# Reading an Antibody Interface on a DUF4352 Domain-Containing Protein

The target is a DUF4352 domain-containing protein from Myxococcota.

Target sequence: MGFFKDLKNKVTGGAATVHVQVPSARRGQAVAVNVQATAKANGKVNAVYLLVRGTETCEVKDNDHQDAKMKDEKVRGRKISFENRITIAGAQEIKEGQTYNWEGVLELPSNVNPSFNGTMIDHEWELQAGLDMAGNDPDSGWQTFQVS

Starting antibody Fv, heavy chain (H:) and light chain (L:), each numbered sequentially from its first residue: VH: QVQLQQSDAELVKPGASVKISCKASGYTFTFRGMHWAKQKPEQGLEWIGYISPWDGKTKYNEKFKGKATLTADKSSSTAYMQLNSLTSEDSAVYFCKRKGYKHWGQGTTLTVSS VL: DIQMTQSPASLSVSVGETVTITCRASENIDDALAWYQQKQGKSPQLLVYAADKLADGVPSRFSGSGSGTQYSLKINSLQSEDFGSYYCQHSYTDVWTFGGGTRLEIK

Structure prediction before any mutation:
Amino acid sequence: MGFFKDLKNKVTGGAATVHVQVPSARRGQAVAVNVQATAKANGKVNAVYLLVRGTETCEVKDNDHQDAKMKDEKVRGRKISFENRITIAGAQEIKEGQTYNWEGVLELPSNVNPSFNGTMIDHEWELQAGLDMAGNDPDSGWQTFQVS
Amino acid sequence: QVQLQQSDAELVKPGASVKISCKASGYTFTFRGMHWAKQKPEQGLEWIGYISPWDGKTKYNEKFKGKATLTADKSSSTAYMQLNSLTSEDSAVYFCKRKGYKHWGQGTTLTVSS
Amino acid sequence: DIQMTQSPASLSVSVGETVTITCRASENIDDALAWYQQKQGKSPQLLVYAADKLADGVPSRFSGSGSGTQYSLKINSLQSEDFGSYYCQHSYTDVWTFGGGTRLEIK
Repeated sequence: MGFFKDLKNKVTGGAATVHVQVPSARRGQAVAVNVQATAKANGKVNAVYLLVRGTETCEVKDNDHQDAKMKDEKVRGRKISFENRITIAGAQEIKEGQTYNWEGVLELPSNVNPSFNGTMIDHEWELQAGLDMAGNDPDSGWQTFQVS
Repeated sequence: QVQLQQSDAELVKPGASVKISCKASGYTFTFRGMHWAKQKPEQGLEWIGYISPWDGKTKYNEKFKGKATLTADKSSSTAYMQLNSLTSEDSAVYFCKRKGYKHWGQGTTLTVSS
Repeated sequence: DIQMTQSPASLSVSVGETVTITCRASENIDDALAWYQQKQGKSPQLLVYAADKLADGVPSRFSGSGSGTQYSLKINSLQSEDFGSYYCQHSYTDVWTFGGGTRLEIK
């Protein structure tokens, strides 16, 4: 008795499906980001936005071994190195069954770290598009993109 | 996975203040707003207000203006609700809830007793 | 503020029966309505969003309907795990309002 206890997952309370296309970006240069949404219900959209983040992760061995055959432990770290929210369109209504397109501009500062995969440290860039609505924000989910 | 971990139950005297915390994990805290709700024993849910951790902006149910103060600490990924001038009418379970429909904190029971 | 009037306040029914719970909004909320189930001592769990869209993992015996100011939650072939409290909630504006709740009890 507990089908609600077995629900671990996505609540898709969104009034739209949202997709985002982001090309590779170059620090200090503007790049176009295209957002498409198909409305699943009528709604008021307060804004269309992009969320951008850079994430630094590390993995190092913690050699805490006293006996032969002790396994090395891994120590992991994660830190948000950059985050921003960019409004790309203002208030509007959406109607069930209609498809909408918006173009935003992304310009990362020249002084952020690029995408890289090092021996111990990775730096990854992700972007998400969303519709700001009073209840739930329909969104594209996070999409990885390359930054040079 | 998104988790909202609220502070422990509180027993306080009338006239005091209390600060209830809601620590978020499993998502970027600043990118989603946080709502708070009140539920008195065997009664319904009542919306208190909303805070955007991105810029600190708030909206309140008129009933709770002056009673509740919402804040957020980006560095600890924690939202807070302070309740002032407590009376027995403030005895309730308080929930934090991330914007969207699904993710609720476990609730914090507040008992105001002389 | 938009008021939500939920009925009935309580209902005593047997396993296998069909139950309908209603919510009336004081003004048009354009399908911006969610239904939650709450077990004693637990947080609310989403059943329905956008008036008629079933949340992932919720059994198909639950359904939502309605438009404008009047909305309903229907539970077909009630199961023993369905007893508890039910709430509607509008999200048409940033000032959310919940219905008064319906306690569903085993007869």

Every structure here is a computer prediction, and every outcome is a score calculated from such structures; none of it is a laboratory measurement.

## CDR-L2 and CDR-L3

Q: What happens when the light chain takes two small mutations, L:A50T in CDR-L2 and L:T93S in CDR-L3?

A: This variant is predicted to bind more weakly, so the starting design remains the running best. Before the change, L:Ala50 has no steady contact with the target and L:Thr93 only brushes target Ala134. Afterwards the model doesn't settle on a clear placement for either residue. With so little contact to lose, the interface doesn't explain the drop, and the two mutations can't be separated.

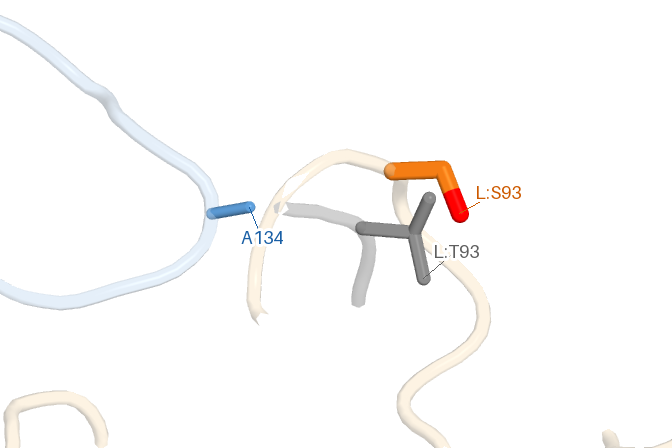
Close-up of L:T93S near target Ala134, with the old side chain in gray, the new one in orange and the target's residues in blue. Here and below, any dashes link polar atoms that lie close in one sampled model; the text follows the consensus of the predictions, so the two can differ.

## CDR-H3 and the light chain beside it

Q: H:Tyr101 in CDR-H3 lies against target Gly13, Gly135 and Asn136, while L:Ser91 in CDR-L3 lightly touches Ala134 and Gly135. What do H:Y101F and L:S91E do together?

A: The predicted effect is strongly negative, and the running best is unchanged. No trustworthy arrangement emerges for either new residue, so the fate of the old contacts is unknown. One plausible inference is that glutamate, larger than serine and charged, is awkward in a spot where serine made only light contact. Losing the tyrosine hydroxyl could matter too, and the variant can't tell the two apart.

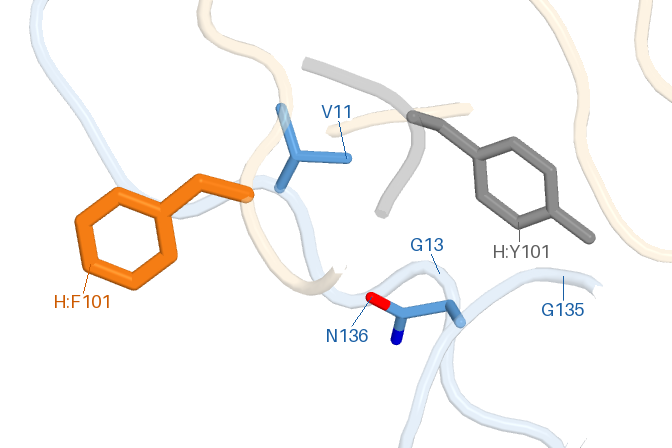
Close-up of H:Y101F, with the variant laid onto the earlier design's pose, near target Val11, Gly13, Gly135 and Asn136.

Q: What if H:G100Q gives CDR-H3 a longer polar side chain, while L:Y49M and L:A50T alter the light chain at and beside CDR-L2?

A: The modelled interface improves, and this variant becomes the running best. H:Gly100 had a backbone-to-backbone hydrogen bond with target Gly135; the side chain of H:Gln100 instead bonds to the backbone of Asp137. L:Thr50 now packs against Ala15, while L:Met49 touches its surroundings more loosely than the tyrosine that lay on Gly13. H:Arg32 also gains a salt bridge with Asp137. The gain may come from glutamine's added reach and polarity, though the three mutations arrive together.

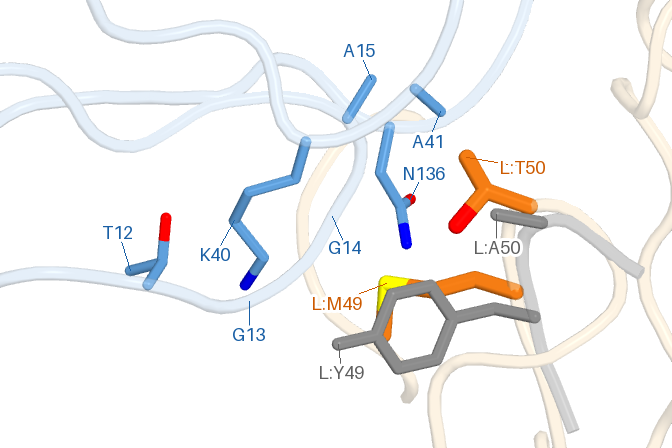
Close-up of L:Y49M and L:A50T near target Gly13, Gly14, Ala15, Lys40 and Asn136.

## CDR-H1, CDR-H3 and their light-chain partners

Q: H:Phe31 in CDR-H1 packs among target Leu51, Glu83, Asn84 and Trp142. What follows from H:F31Y, combined with L:M49Y and L:T50A, which restore the starting light-chain residues?

A: This one is expected to hurt badly, and it is not carried forward. The old phenylalanine had broad contact, L:Thr50 packed on Ala15, and L:Met49 made only light contact. None of the three replacements has a reliable modelled position. Tyrosine's extra hydroxyl may suit phenylalanine's largely nonpolar setting poorly, but the light-chain changes could equally be responsible.

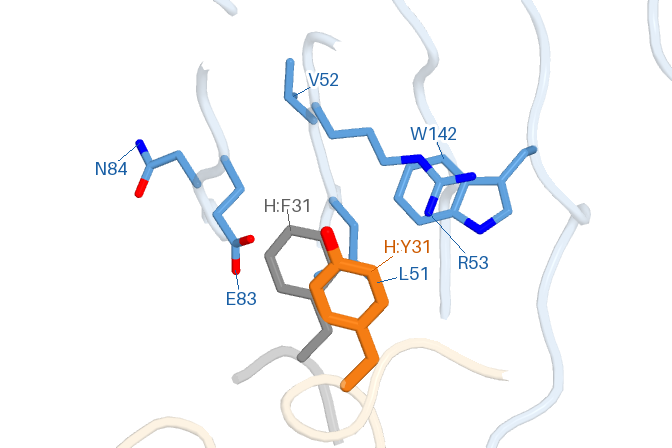
Close-up of H:F31Y near target Leu51, Glu83, Asn84 and Trp142.

Q: Can CDR-H3 go back to glycine with H:Q100G while CDR-L3 takes a positive charge through L:W96R?

A: The variant is predicted to be strongly deleterious, leaving the running best in place. Previously, the side chain of H:Gln100 hydrogen-bonded to the backbone of target Asp137, and that of L:Trp96 to the backbone of Ala134. The new arrangement is too uncertain to read. Glycine has no side chain with which to replace the glutamine's bond, which is a likely part of the loss; the tryptophan change may be another.

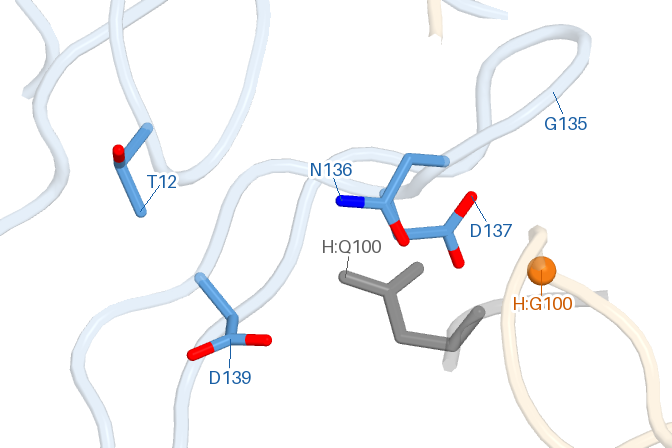
Close-up of H:Q100G near target Gly135, Asn136, Asp137 and Asp139.

Q: H:Tyr101 currently has no steady target contact, and L:Lys53 in CDR-L2 lightly touches Lys40. How does the design respond to H:Y101I and L:K53P?

A: It is predicted to bind more tightly, and it becomes the running best. H:Ile101 only grazes target Val11, but L:Pro53 packs on Gly13. Nearby, the backbone of H:Gln100 gains a hydrogen bond to Asn136, and L:Met49 packs on that same asparagine. Removing a lysine that sat near another lysine may relieve some repulsion, although H:Y101I may contribute as well.

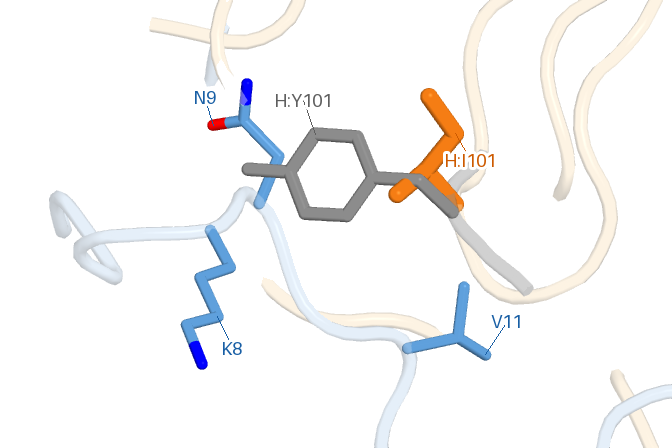
Close-up of H:Y101I, with the old binder laid onto the new pose, near target Lys8, Asn9 and Val11.

Q: On this new background, what do H:Q100G, L:T50A and L:W96R do as a trio?

A: The modelled interface deteriorates sharply, so the trio is dropped. H:Gln100 had been busy, with bonds to target Asn136, Asp137 and Asp139 and packing on the first two. L:Thr50 packed on Gly14, and L:Trp96 bonded to the backbone of Ala134. The prediction gives no dependable view of what replaces them. Loss of the glutamine side chain again offers a reasonable explanation, but not an isolated one.

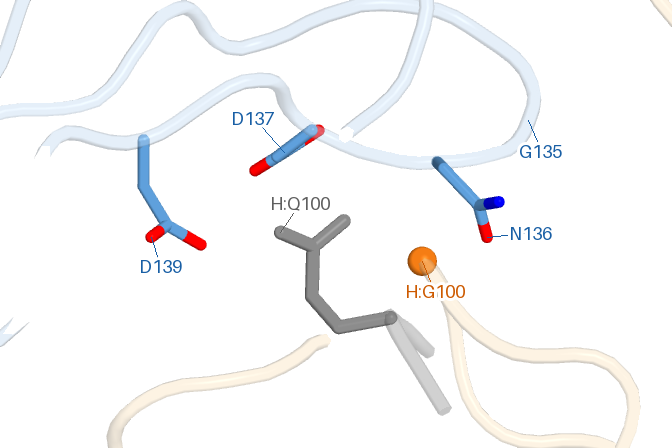
Close-up of H:Q100G near target Gly135, Asn136, Asp137 and Asp139.

Q: H:Arg32 in CDR-H1 forms salt bridges with target Asp137 and Asp139 and hydrogen bonds to Tyr49 and Gln128. What if it becomes methionine, H:R32M, alongside H:I101F in CDR-H3?

A: The predicted effect is severely negative, and the running best stands. Neither new side chain can be placed with confidence. Methionine is uncharged and can't form salt bridges with the two aspartates, which probably counts heavily here. H:Ile101 had only faint contact with Val11, so its contacts say little about the cost of phenylalanine.

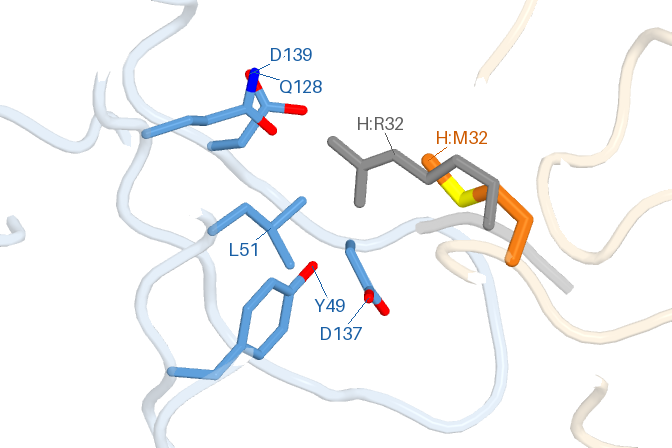
Close-up of H:R32M near target Tyr49, Gln128, Asp137 and Asp139.

## The light-chain face and the edge of CDR-H1

Q: L:Met49, a framework residue beside CDR-L2, packs on target Asn136. What happens with the polar L:M49Q and the smaller L:W96V?

A: This variant is predicted to bind far more weakly and is set aside. The binder shifts in the model. L:Gln49 actually gains a hydrogen bond to Asn136 and packs on Val11, and L:Pro53 moves onto Lys8. Against that, L:Val96 has no steady contact where tryptophan bonded to the backbone of Ala134, and L:Asp30 leaves Asn42. Valine's side chain cannot hydrogen-bond, so the lost Ala134 anchor is a plausible cause.

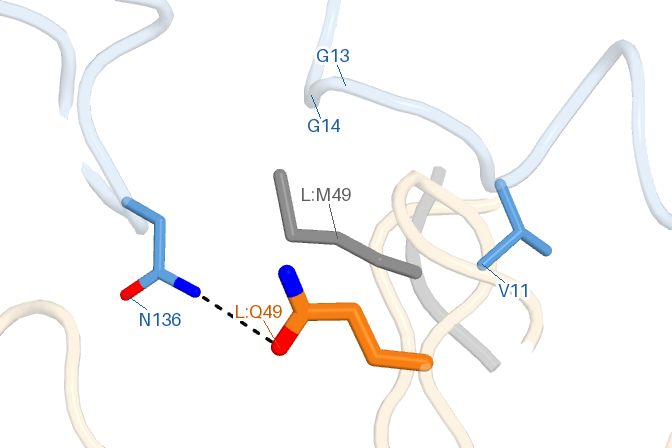
Close-up of L:M49Q near target Val11, Gly13, Gly14 and Asn136.

Q: Are three modest trims and swaps tolerated: H:T28S in CDR-H1, L:L54I in CDR-L2 and L:S91G in CDR-L3?

A: They are expected to hurt a great deal, and the running best doesn't change. H:Thr28 hydrogen-bonds to target Arg53 and packs on Glu83; L:Leu54 and L:Ser91 make only slight contact, with Thr12 and with Ala134 and Gly135. The new positions are unclear. Since serine keeps a hydroxyl, the old contacts don't account for so large a fall.

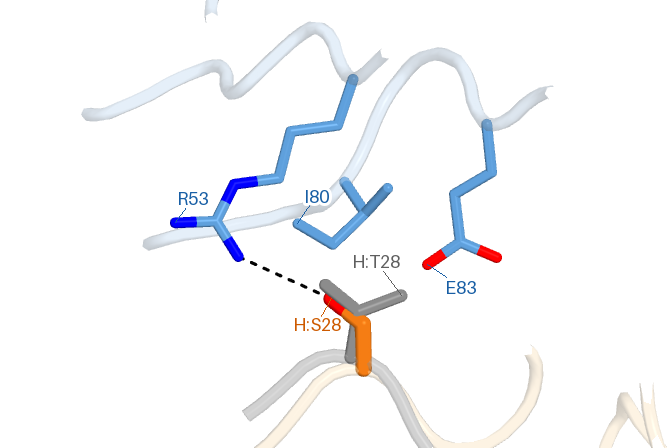
Close-up of H:T28S near target Arg53, Ile80 and Glu83.

Q: What if L:T50I makes CDR-L2 more hydrophobic, while L:D94E lengthens an acidic side chain in CDR-L3?

A: The variant is predicted to be beneficial and becomes the running best. The contacts give little hint why: L:Ile50 loses the packing that threonine had on target Gly14, and L:Glu94 touches Asn46 and Ala134 as lightly as the aspartate did. The whole pose shifts, so the benefit may be spread across the interface, but that is only a guess.

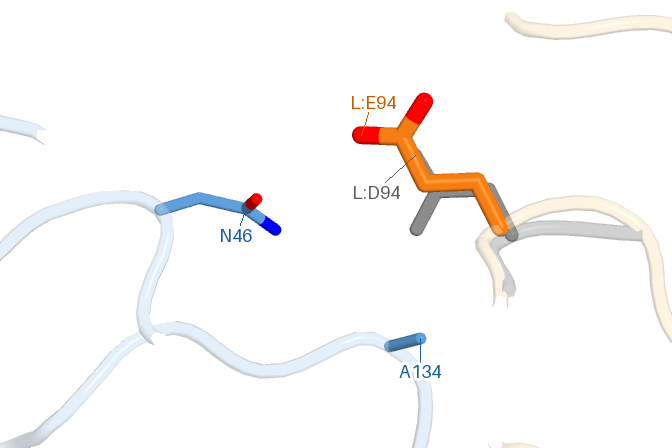
Close-up of L:D94E near target Asn46 and Ala134.

## CDR-H3 meets CDR-L2

Q: Neither H:Ile101 nor L:Pro53 has much hold on the target in the current pose. What do H:I101Y and L:P53D change?

A: The modelled interface improves again, and this variant takes over as the running best. L:Asp53 forms a salt bridge with target Lys40, a natural match of opposite charges and a likely source of the gain. H:Tyr101 makes a hydrogen bond to Asn136 through its backbone, while H:Gln100 gives up its own backbone bond to that residue. As the pose shifts, L:Ile50 packs on Gly14 and Lys40.

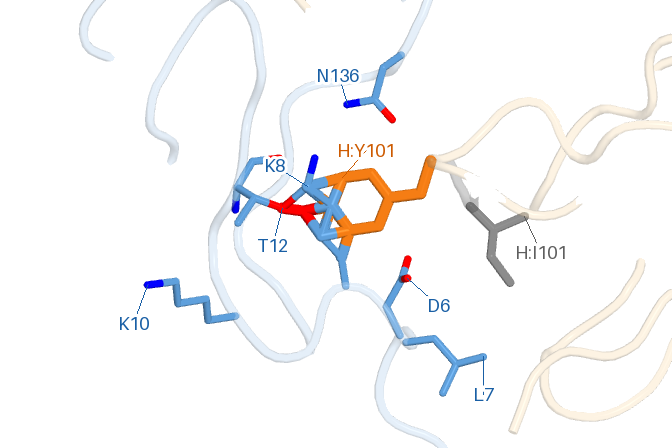
Close-up of H:I101Y near target Lys8, Lys10, Thr12 and Asn136.

## CDR-H1, CDR-H2 and the loops around them

Q: Could a positive charge at the edge of CDR-H1, H:T28R, help when paired with L:Y92I in CDR-L3?

A: The pair is predicted to be strongly deleterious and goes no further. H:Arg28 does gain a salt bridge with target Glu83 and packs on Ile80, but threonine's hydrogen bond to Arg53 is gone, and H:Phe31 no longer packs on Asn84. L:Ile92 gives up tyrosine's packing on Lys44 for a light touch on Ala134. The new salt bridge apparently doesn't pay for these losses.

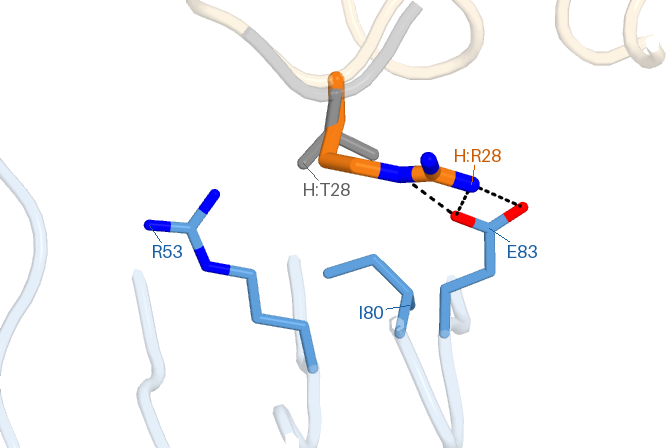
Close-up of H:T28R near target Arg53, Ile80 and Glu83.

Q: H:Lys99 in CDR-H3 forms salt bridges with target Asp132 and Asp137 and bonds to the backbone of Met133. What if its charge is reversed by H:K99E, together with H:G26N and L:I50L?

A: Binding is predicted to be much weaker, and the running best holds. The model can't place the new residues convincingly. Glutamate facing two aspartates should repel rather than attract, which is the simplest explanation. Still, H:Gly26 had no steady contact, L:Ile50 packed on Gly14, Ala15 and Lys40, and changes at either position might add to the damage.

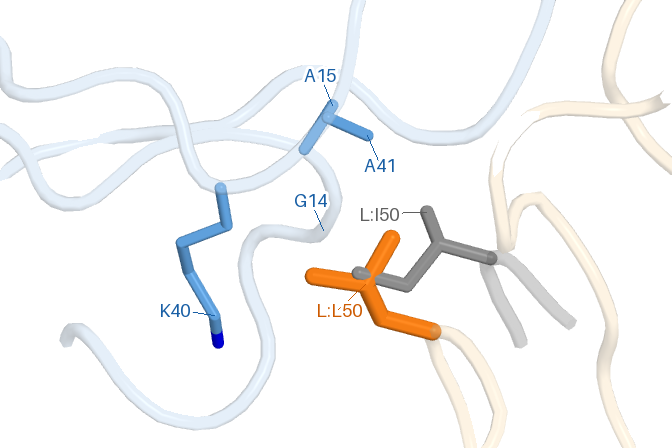
Close-up of L:I50L near target Gly14, Ala15, Lys40 and Ala41.

Q: What happens if H:R32S shortens the CDR-H1 arginine while the light chain gains bulk through L:M49W and L:D56Y?

A: The predicted effect is strongly negative, so nothing carries over. L:Trp49 gains packing on target Gly13, Gly14 and Asn136 and a bond to the backbone of Gly13. L:Tyr56 trades light contact with Lys8 and Asn9 for a touch on Thr12. But H:Ser32 keeps none of arginine's links to Tyr49, Gln128 and Asp139, and H:Gln100 also loses Asp139. The missing positive charge probably outweighs the added aromatic contact.

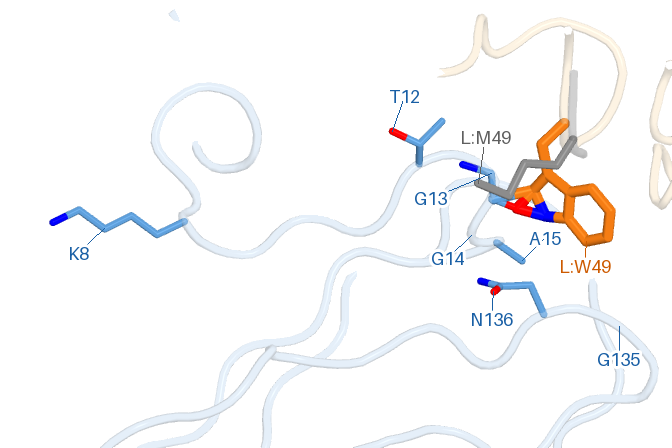
Close-up of L:M49W near target Gly13, Gly14, Gly135 and Asn136.

Q: H:Trp54 in CDR-H2 spreads over target Glu83, Asn84 and Arg85. What do H:W54E and H:Y101W do?

A: The modelled interface deteriorates greatly, and the running best survives. H:Glu54 has no steady contact, whereas H:Trp101 keeps the backbone bond to Asn136 that tyrosine had. H:Thr28 swaps Arg53 for Glu83, H:Thr30 loses its bond to Glu83, and H:Arg32 gains a salt bridge with Asp137. Replacing a broad aromatic surface with an acid close to Glu83 is the likelier problem, though not a proven one.

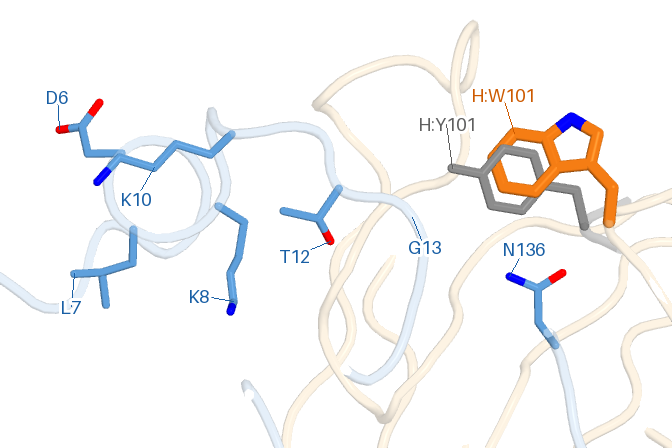
Close-up of H:Y101W near target Lys8, Thr12, Gly13 and Asn136.

Q: Would an acidic residue, H:T28D, serve CDR-H1 better, with L:S91Y adding an aromatic ring in CDR-L3?

A: It is expected to hurt severely, and the running best is kept. H:Asp28 turns to target Trp142, bonding and packing there, but drops threonine's bond to Arg53; H:Thr30 loses Glu83 as well. L:Tyr91 packs on Gly135, L:Asp30 bonds to Asn42 and H:Lys99 packs on Asp137, while L:Glu94 leaves Ala134. The disturbed CDR-H1 contacts may cost more than the new ones return.

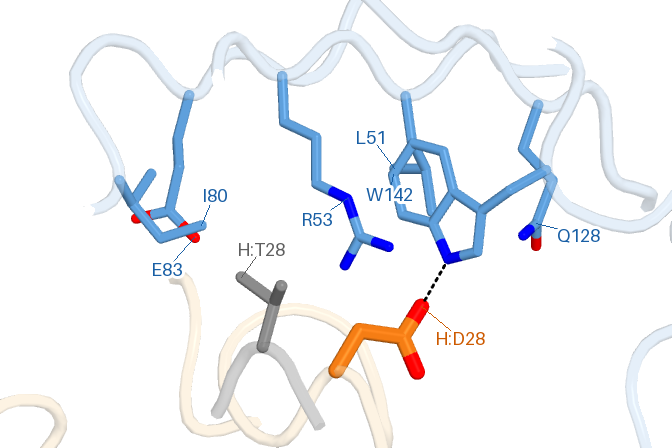
Close-up of H:T28D near target Arg53, Glu83 and Trp142.

The overall best is therefore the variant that introduced H:I101Y and L:P53D. It differs from the start by H:G100Q, L:Y49M, L:A50I, L:K53D and L:D94E, and is predicted to bind far more tightly than the starting design.

Final design: VH: QVQLQQSDAELVKPGASVKISCKASGYTFTFRGMHWAKQKPEQGLEWIGYISPWDGKTKYNEKFKGKATLTADKSSSTAYMQLNSLTSEDSAVYFCKRKQYKHWGQGTTLTVSS VL: DIQMTQSPASLSVSVGETVTITCRASENIDDALAWYQQKQGKSPQLLVMIADDLADGVPSRFSGSGSGTQYSLKINSLQSEDFGSYYCQHSYTEVWTFGGGTRLEIK

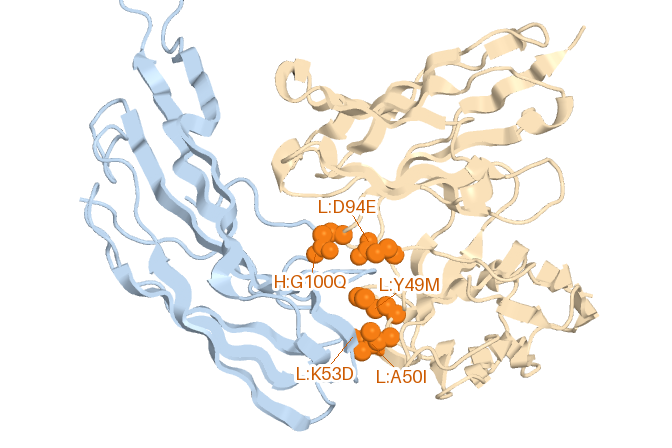
The whole final complex, with the target in pale blue, the binder in pale orange and the side chains that differ from the start as orange spheres.

## What this target wants from a binder

The predictions favor positive charge against the target's acidic patch. H:Arg32 and H:Lys99 meet Asp132, Asp137 and Asp139, and every variant that removes either charge fares far worse, always with other mutations present. Between them, H:100 favors a polar side chain with reach: glutamine arrives in an improved variant, and both returns to glycine coincide with large losses, though L:W96R accompanies each.

Around Leu51, Glu83 and Trp142, the predictions favor keeping H:Phe31 and H:Trp54 as broad aromatic surfaces. H:Thr28 looks best left alone, since serine, arginine and aspartate all appear in much weaker variants, none tested singly.

On the light chain, an acid at L:53 suits Lys40, and isoleucine at L:50 packs beside it. L:Trp96 is worth keeping for its bond to the Ala134 backbone, and L:Tyr92 for its packing on Lys44. Methionine at L:49 is favored over tyrosine, glutamine and tryptophan, and serine at L:91 over glutamate, glycine and tyrosine, again only in combinations.

H:101 resists a simple rule: tyrosine and isoleucine both occur in improved variants, while phenylalanine and tryptophan occur only in poor ones. Above all, avoid acids facing the aspartates or Glu83, and don't assume that a new contact repays a lost anchor.